Side-chain changes in a minibinder against a rubrerythrin domain protein

The target was a rubrerythrin diiron-binding domain-containing protein from Eubacteriales.

Target sequence: MELTNKERILLEDQLKSEYICINKYKAYSAQSVDPEIKYLFDLVAKQEEQHANTIKLLLQQGGFSPPKQQ

Starting binder: MLTERDKRILISIPDIMLGEGLSDEYRPEFDELINNPNITLEGVEPGFMEIAKKNGVSPEEASEIEKVFRAFIARREAAQ

A model of the two together, with the target as the first chain:
Amino acid sequence: MELTNKERILLEDQLKSEYICINKYKAYSAQSVDPEIKYLFDLVAKQEEQHANTIKLLLQQGGFSPPKQQ
Amino acid sequence: MLTERDKRILISIPDIMLGEGLSDEYRPEFDELINNPNITLEGVEPGFMEIAKKNGVSPEEASEIEKVFRAFIARREAAQ
């Protein structure tokens, strides 16, 4: 699969946004006392990690190095 | 059908994610939504989105909370 430069920029921006969300959900989980609420935050963080991994794979297949998670 | 546990979880999620920044008008409106006898699990998310917009919650913040509500609803429906 070939990526245009515009597609690359959009995927990189989306990946950075996913990393921000993942970190926020993990922080909310760490602050939560109720185990069911912690589980929900962890579950959503995991879903975002899977989406981020898909974006990373698309960038790698297009010949680009994915931005690193901070 | 919302249980007392469901209501507690649904109230807690925006409180955790938005913290002390919630307007005084938000909480009574959301309480009214959650305690409506006709409310369904599927009705909570769109009801929250309307209240969030009215009360100055940014679209980004509302979307983040919506994802958690969707996860809760999907989990509850799968358990039935």
């Amino acid at each position: 699969m070939e990526l245009t430069n515009k597609e690359r920029i959009l995927l990189e921006d989306q990946l950075k946004s996913e990393y921000i969300c993942i970190n926020k959900y993990k922080a909310y989980s760490a602050q939560s006392v109720d185990p069911e609420i912690k589980y929900l935050f962890d579950l959503v963080a995991k879903q975002e990690e899977q989406h981020a991994n898909t974006i990373k794979l698309l960038l790698q297949q297009g010949g680009f190095s994915p931005p690193k998670q901070q | 059908m919302l249980t007392e546990r469901d209501k507690r979880i649904l109230i807690s999620i925006p409180d955790i994610m938005l913290g002390e920044g919630l307007s005084d008008e938000y909480r009574p409106e959301f309480d009214e939504l959650i305690n409506n006898p006709n409310i369904t699990l599927e009705g909570v998310e769109p009801g929250f989105m309307e209240i969030a917009k009215k009360n100055g919650v940014s679209p980004e913040e509302a979307s983040e909370i919506e994802k958690v509500f969707r996860a809760f609803i999907a989990r509850r429906e799968a358990a039935q």

All structures and outcomes described here were predicted by computation, and none was measured experimentally.

(1) The first variant combined M17W in binder helix 1 with E64D and R75M in helix 4, and the predicted effect was strongly negative. Met17 had packed against the target's Tyr28 and Phe41, whereas the bulkier Trp17 found no lasting contact. Asp64 kept the salt bridge to target Lys24 but lost the backbone hydrogen bond to Tyr25. Met75 lay against target Tyr39 and Leu40 without arginine's hydrogen bond to Tyr39. Binder Val68 also lost Phe41, suggesting a poorer fit over the aromatic patch.

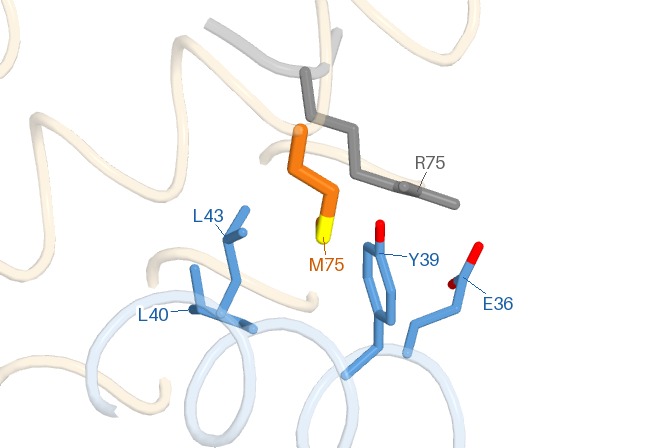
R75M beside target Glu36, Tyr39, Leu40 and Leu43, with the old side chain gray, the new one orange and target residues blue. Dashes in these pictures mark polar contacts in a single prediction; the text counts only contacts that most of the models share.

(2) R5Y in helix 1 and F72N in helix 4 left predicted binding about the same. Arg5 had formed salt bridges with target Asp34 and Glu36, while the neutral Tyr5 packed and hydrogen-bonded with Glu36 alone. Binder Arg8 picked up Asp34, which may have compensated. Asn72 still reached target Leu40, so that contact did not require a ring. The starting design was retained.

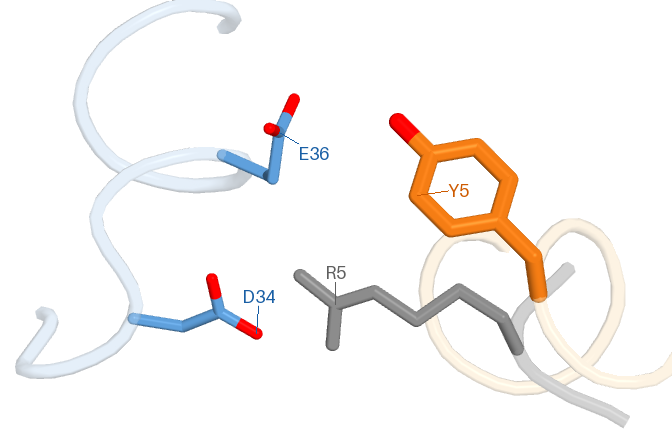
R5Y with target Asp34 and Glu36.

(3) With I34L in binder helix 2, I39V in a binder loop and E64M in helix 4, the modelled interaction got stronger. Neither of the first two positions held a steady target contact before or after. Met64 gave up the salt bridge to target Lys24 but packed against Cys21, Lys24 and Tyr25, keeping the backbone hydrogen bond to Tyr25. A flexible nonpolar chain plausibly suited this surface, although it was not tested alone. This variant became the best design so far.

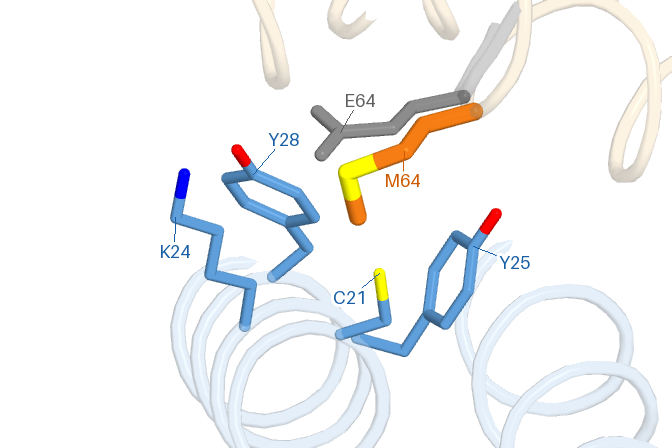
E64M with target Cys21, Lys24, Tyr25 and Tyr28.

(4) The variant carrying M17V in helix 1, Y26V in helix 2 and R75K in helix 4 was a better predicted binder. Val17 covered target Tyr28 and Phe41 as methionine had, with a smaller, less flexible side chain. Lys75 kept arginine's packing on target Tyr39 and added a salt bridge to Glu36. Binder position 26 had no regular contact in either form. The compact fit and the new charge pair may both have helped, and all three changes were carried forward.

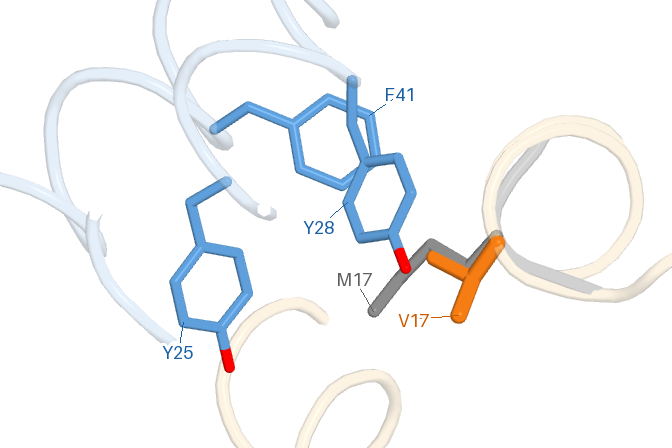
M17V with target Tyr25, Tyr28 and Phe41.

(5) I16Q and V17R in helix 1, together with F72K in helix 4, gave a much poorer predicted binder, which could not be placed reliably on the target. Ile16 and Val17 had covered target Tyr28 and Phe41, and Phe72 had covered Leu40. Putting polar or charged groups at all three nonpolar contacts probably made the surface too costly to bury.

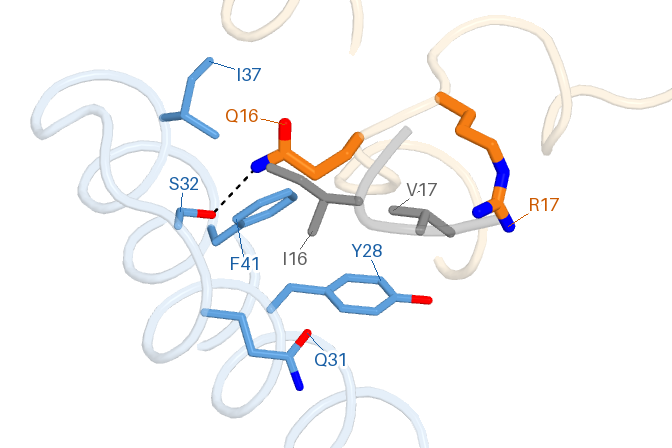
I16Q and V17R with target Tyr28, Gln31, Ser32, Ile37 and Phe41.

(6) For I9K and V17E in helix 1 with K67D in helix 4, the predicted effect was sharply negative, and no dependable binding arrangement emerged. Charges replaced Ile9, which had rested on target Glu36 and Ile37, and Val17, which had faced the aromatic rings. Lys67 had paired with target Glu48, which an aspartate would be expected to repel.

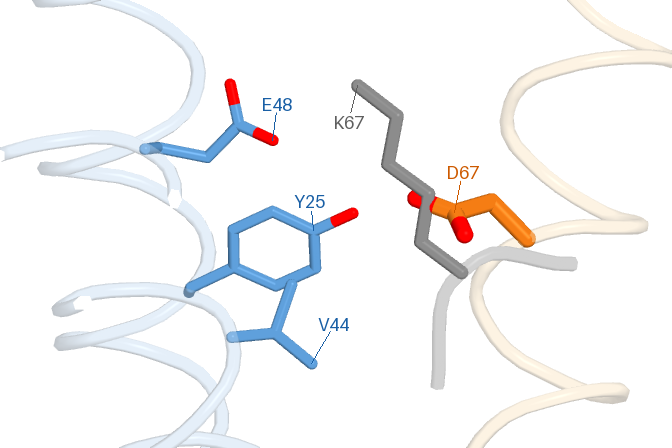
K67D in an overlay of the two designs, with target Tyr25, Val44 and Glu48.

(7) The modelled interaction got weaker with I9R in helix 1 and E60Y and K67W in helix 4. Arg9 kept isoleucine's contacts and added salt bridges to target Asp34 and Glu36, but binder Arg5 lost its own bridge to Glu36. Tyr60 merely packed on target Lys24, with which Glu60 had formed a charge pair. Trp67 only grazed target Tyr25 and Val44 and could not replace lysine's bridge to Glu48. The lost pairs appeared to outweigh the new ones.

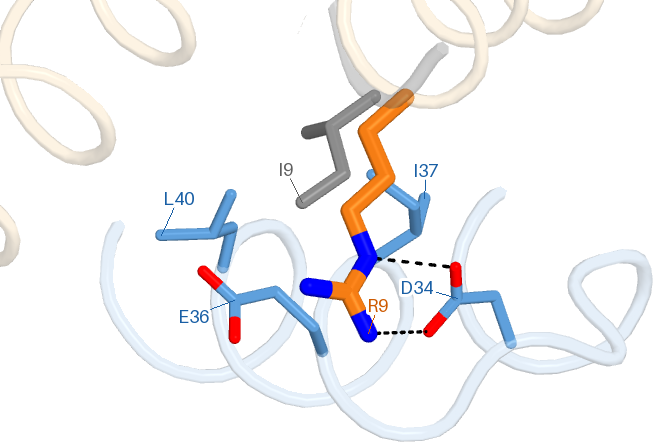
I9R with target Asp34, Glu36, Ile37 and Leu40.

(8) Combining I13W and V17M in helix 1 with E60Y in helix 4 produced a far poorer predicted binder. Trp13 packed on target Leu40 and Phe41, which isoleucine had only brushed, and Met17 kept Tyr28 and Phe41. Tyr60 moved to target Cys21, abandoning the salt bridge to Lys24. That loss, or crowding by two larger side chains near Phe41, may have contributed, but the contacts did not explain so large a decline.

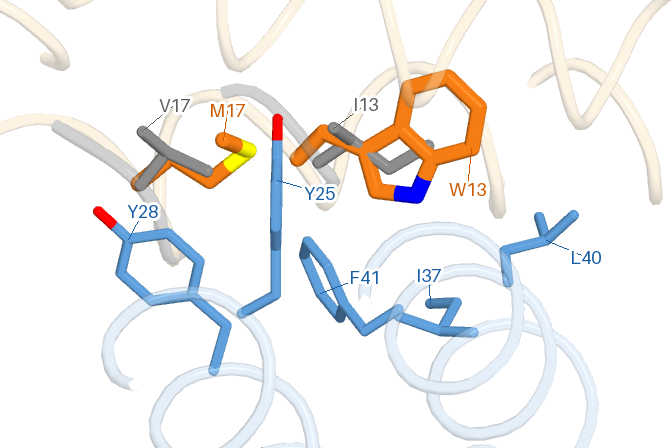
V17M and I13W with target Tyr25, Tyr28, Ile37, Leu40 and Phe41.

(9) V17A in helix 1, with M64Q and F72W in helix 4, had a large negative predicted effect. The binder shifted on the target. Ala17 left target Tyr28 and Phe41 and scarcely reached Tyr25, while Gln64 exchanged methionine's contacts for a hydrogen bond to Gln47. Trp72 kept target Leu40 and added packing and a hydrogen bond with Glu36, but the Lys67 bridge to Glu48 was lost. Reduced nonpolar contact at binder positions 17 and 64 may have let the helices slide.

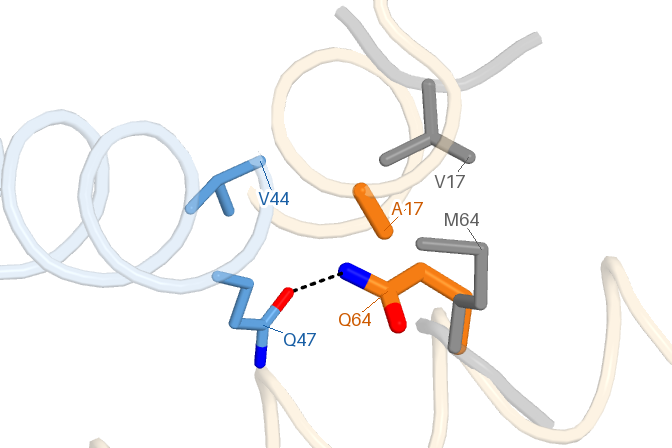
M64Q and V17A in an overlay of the two designs, with target Val44 and Gln47.

(10) After I16L in helix 1 and E60Y and V68Y in helix 4, the modelled interaction was much weaker. Leu16 kept target Phe41 but lost Tyr28, and Tyr60 again replaced the Lys24 salt bridge with packing. Val68 had sat against target Tyr25 and Phe41, whereas Tyr68 contacted Leu40 and Phe41. Binder Val17 also lost Phe41, suggesting that the added ring disturbed its neighbours.

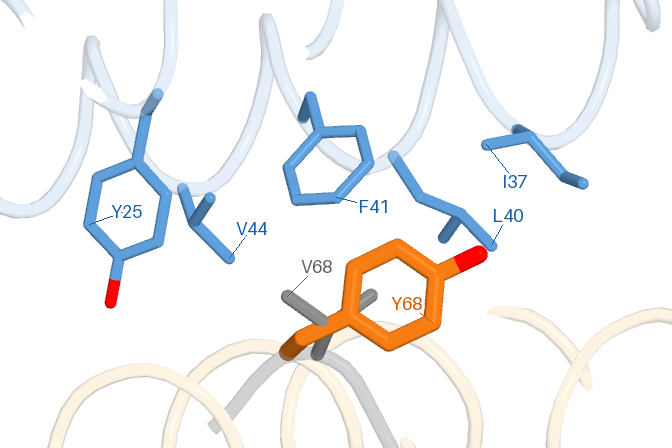
V68Y with target Tyr25, Ile37, Leu40, Phe41 and Val44.

(11) The predicted effect of F72L and A74D, both in helix 4, was positive. Leu72 packed on target Leu40 as phenylalanine had, and binder position 74 made no sustained contact as either residue. Leucine may have fitted more easily, or the aspartate may have acted indirectly, but the unchanged contacts did not reveal the cause. This variant became the best design so far.

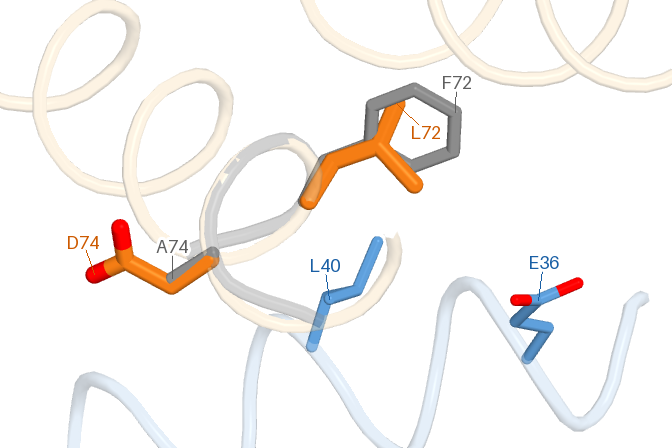
F72L and A74D with target Glu36 and Leu40.

(12) I16K in helix 1, with V68Y and R76I in helix 4, made a much poorer predicted binder that adopted a different orientation. Lys16 left target Tyr28 and Phe41 to pack on Leu43 and hydrogen-bond with Gln47. Tyr68 moved from Tyr25 and Phe41 to target Glu36 and Leu40. Ile76 lacked arginine's salt bridge to Glu36 and only skimmed Tyr25. Charge and bulk over the aromatic patch were probably incompatible with the earlier arrangement.

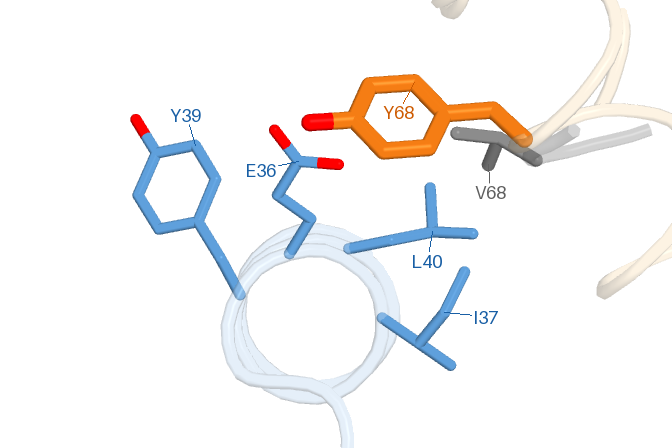
V68Y in an overlay of the two designs, with target Glu36, Ile37, Tyr39 and Leu40.

(13) The modelled interaction weakened greatly with I9L in helix 1 and E60K and K75P in helix 4, leaving the binder's placement uncertain. Leu9 altered the shape of a side chain that had met target Glu36 and Ile37. Lys60 put a positive charge where glutamate had paired with target Lys24. Pro75 removed the lysine that engaged Glu36 and Tyr39 and, lacking a backbone amide hydrogen, may also have distorted the helix.

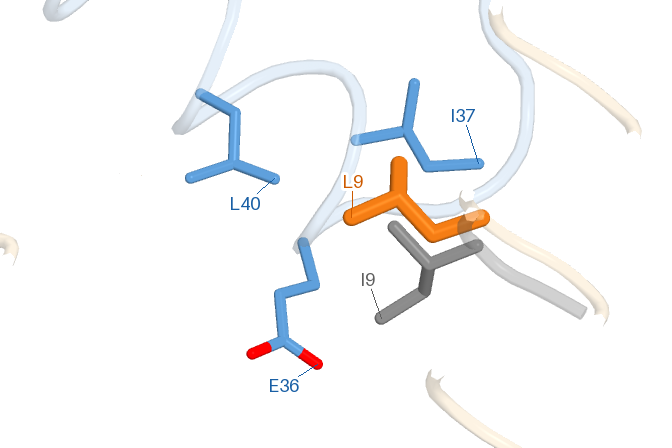
I9L in an overlay of the two designs, with target Glu36, Ile37 and Leu40.

(14) I9S and S12D in helix 1, with L72E in helix 4, had a strongly negative predicted effect and yielded no trustworthy complex. Serine shortened the side chain that had packed on target Glu36 and Ile37. Acids replaced Ser12, which had lightly touched Ile37, and Leu72, which had covered Leu40. They were probably ill suited both to these nonpolar residues and to the target's nearby Asp34 and Glu36.

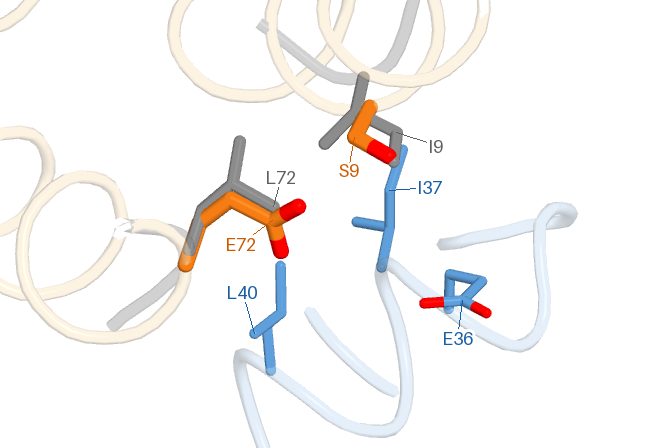
I9S and L72E with target Glu36, Ile37 and Leu40.

(15) Predicted binding was essentially unchanged by I9V and I16N in helix 1 and M64L in helix 4. Val9 kept target Ile37 but lost Glu36. Asn16 gave up Tyr28, kept Phe41 and hydrogen-bonded to target Gln31 and Ser32, so a polar residue here could find partners. Leu64 retained Cys21 and Tyr25, including the backbone hydrogen bond, and traded Lys24 for Tyr28. Gains and losses apparently balanced, and the changes were not kept.

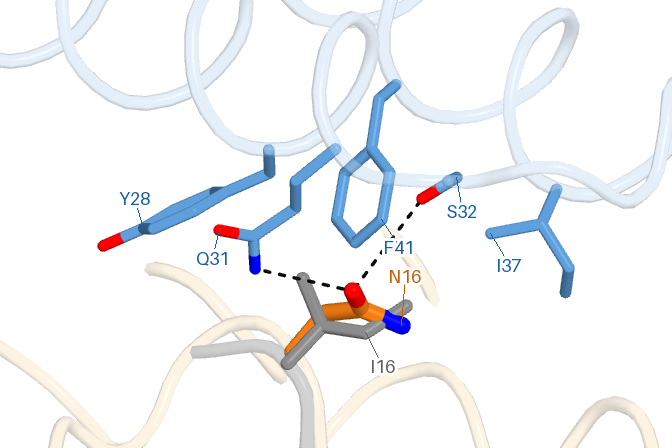
I16N with target Tyr28, Gln31, Ser32, Ile37 and Phe41.

(16) V17M in helix 1, with M64E and K75E in helix 4, gave a considerably poorer predicted binder. Met17 still met target Tyr28 and Phe41. Glu64 restored the Lys24 salt bridge and kept the backbone hydrogen bond but lost methionine's packing. Glu75 lay on target Tyr39 and Leu43, without lysine's bridge to Glu36. Undoing earlier changes at positions 17 and 64 while reversing the charge at 75 supported, without separating, the value of the residues replaced.

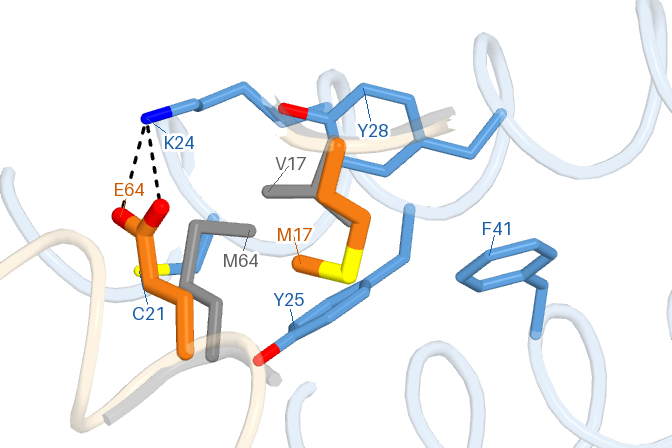
M64E and V17M with target Cys21, Lys24, Tyr25, Tyr28 and Phe41.

(17) With R5Q, I13L and I16V, all in helix 1, the modelled interaction got much weaker. Gln5 reduced the salt bridges with target Asp34 and Glu36 to a hydrogen bond with Glu36. Leu13 kept Phe41, and Val16 kept Tyr28 and Phe41. Unlike in variant 2, no other arginine took over Asp34, which may have mattered, although the contacts hardly accounted for the size of the decline.

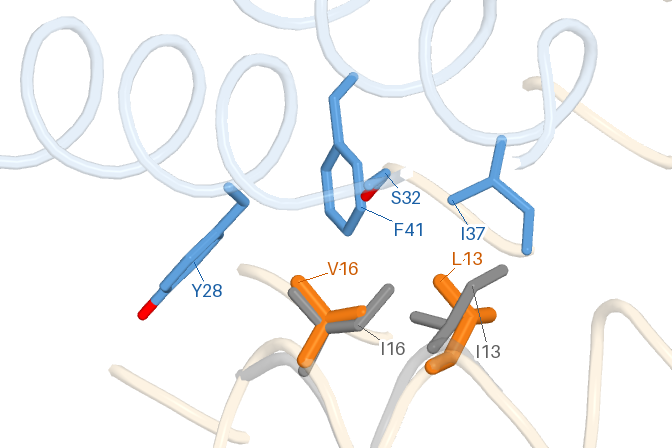
I16V and I13L with target Tyr28, Ser32, Ile37 and Phe41.

The best design overall was variant 11, which carried M17V, Y26V, I34L, I39V, E64M, F72L, A74D and R75K. It was a far better predicted binder than the starting design, and its interface was modelled with confidence.

Final sequence: MLTERDKRILISIPDIVLGEGLSDEVRPEFDELLNNPNVTLEGVEPGFMEIAKKNGVSPEEASMIEKVFRALIDKREAAQ

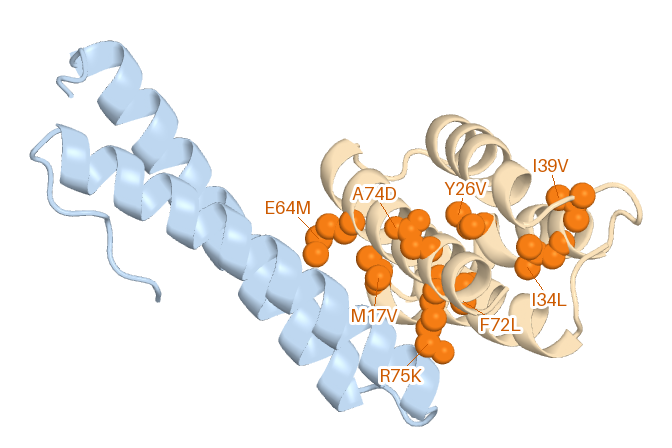
The final complex, with the target pale blue, the binder pale orange and side chains that differ from the start as orange spheres.

The predictions favored moderately sized nonpolar side chains on binder helices 1 and 4. Ile13, Ile16, Val17 and Val68 covered the target patch of Tyr25, Tyr28 and Phe41, while Met64 lay against Cys21, Lys24 and Tyr25. Ile9 and Leu72 met target Ile37 and Leu40, respectively. Around this core, the predictions favored complementary charges: binder Arg5, Lys75 and Arg76 at the acidic Asp34 and Glu36 region, Lys67 opposite Glu48, and Glu60 opposite Lys24.

Asparagine at binder position 16 or 72 and leucine at 64 appeared in variants that held level. The predictions disfavored variants with large rings at 13, 17 or 68, charges at 9, 16, 17 or 72, or loss of the charge pairs at 60, 67 or 75. Because every variant combined changes, these preferences remained inferences rather than isolated effects.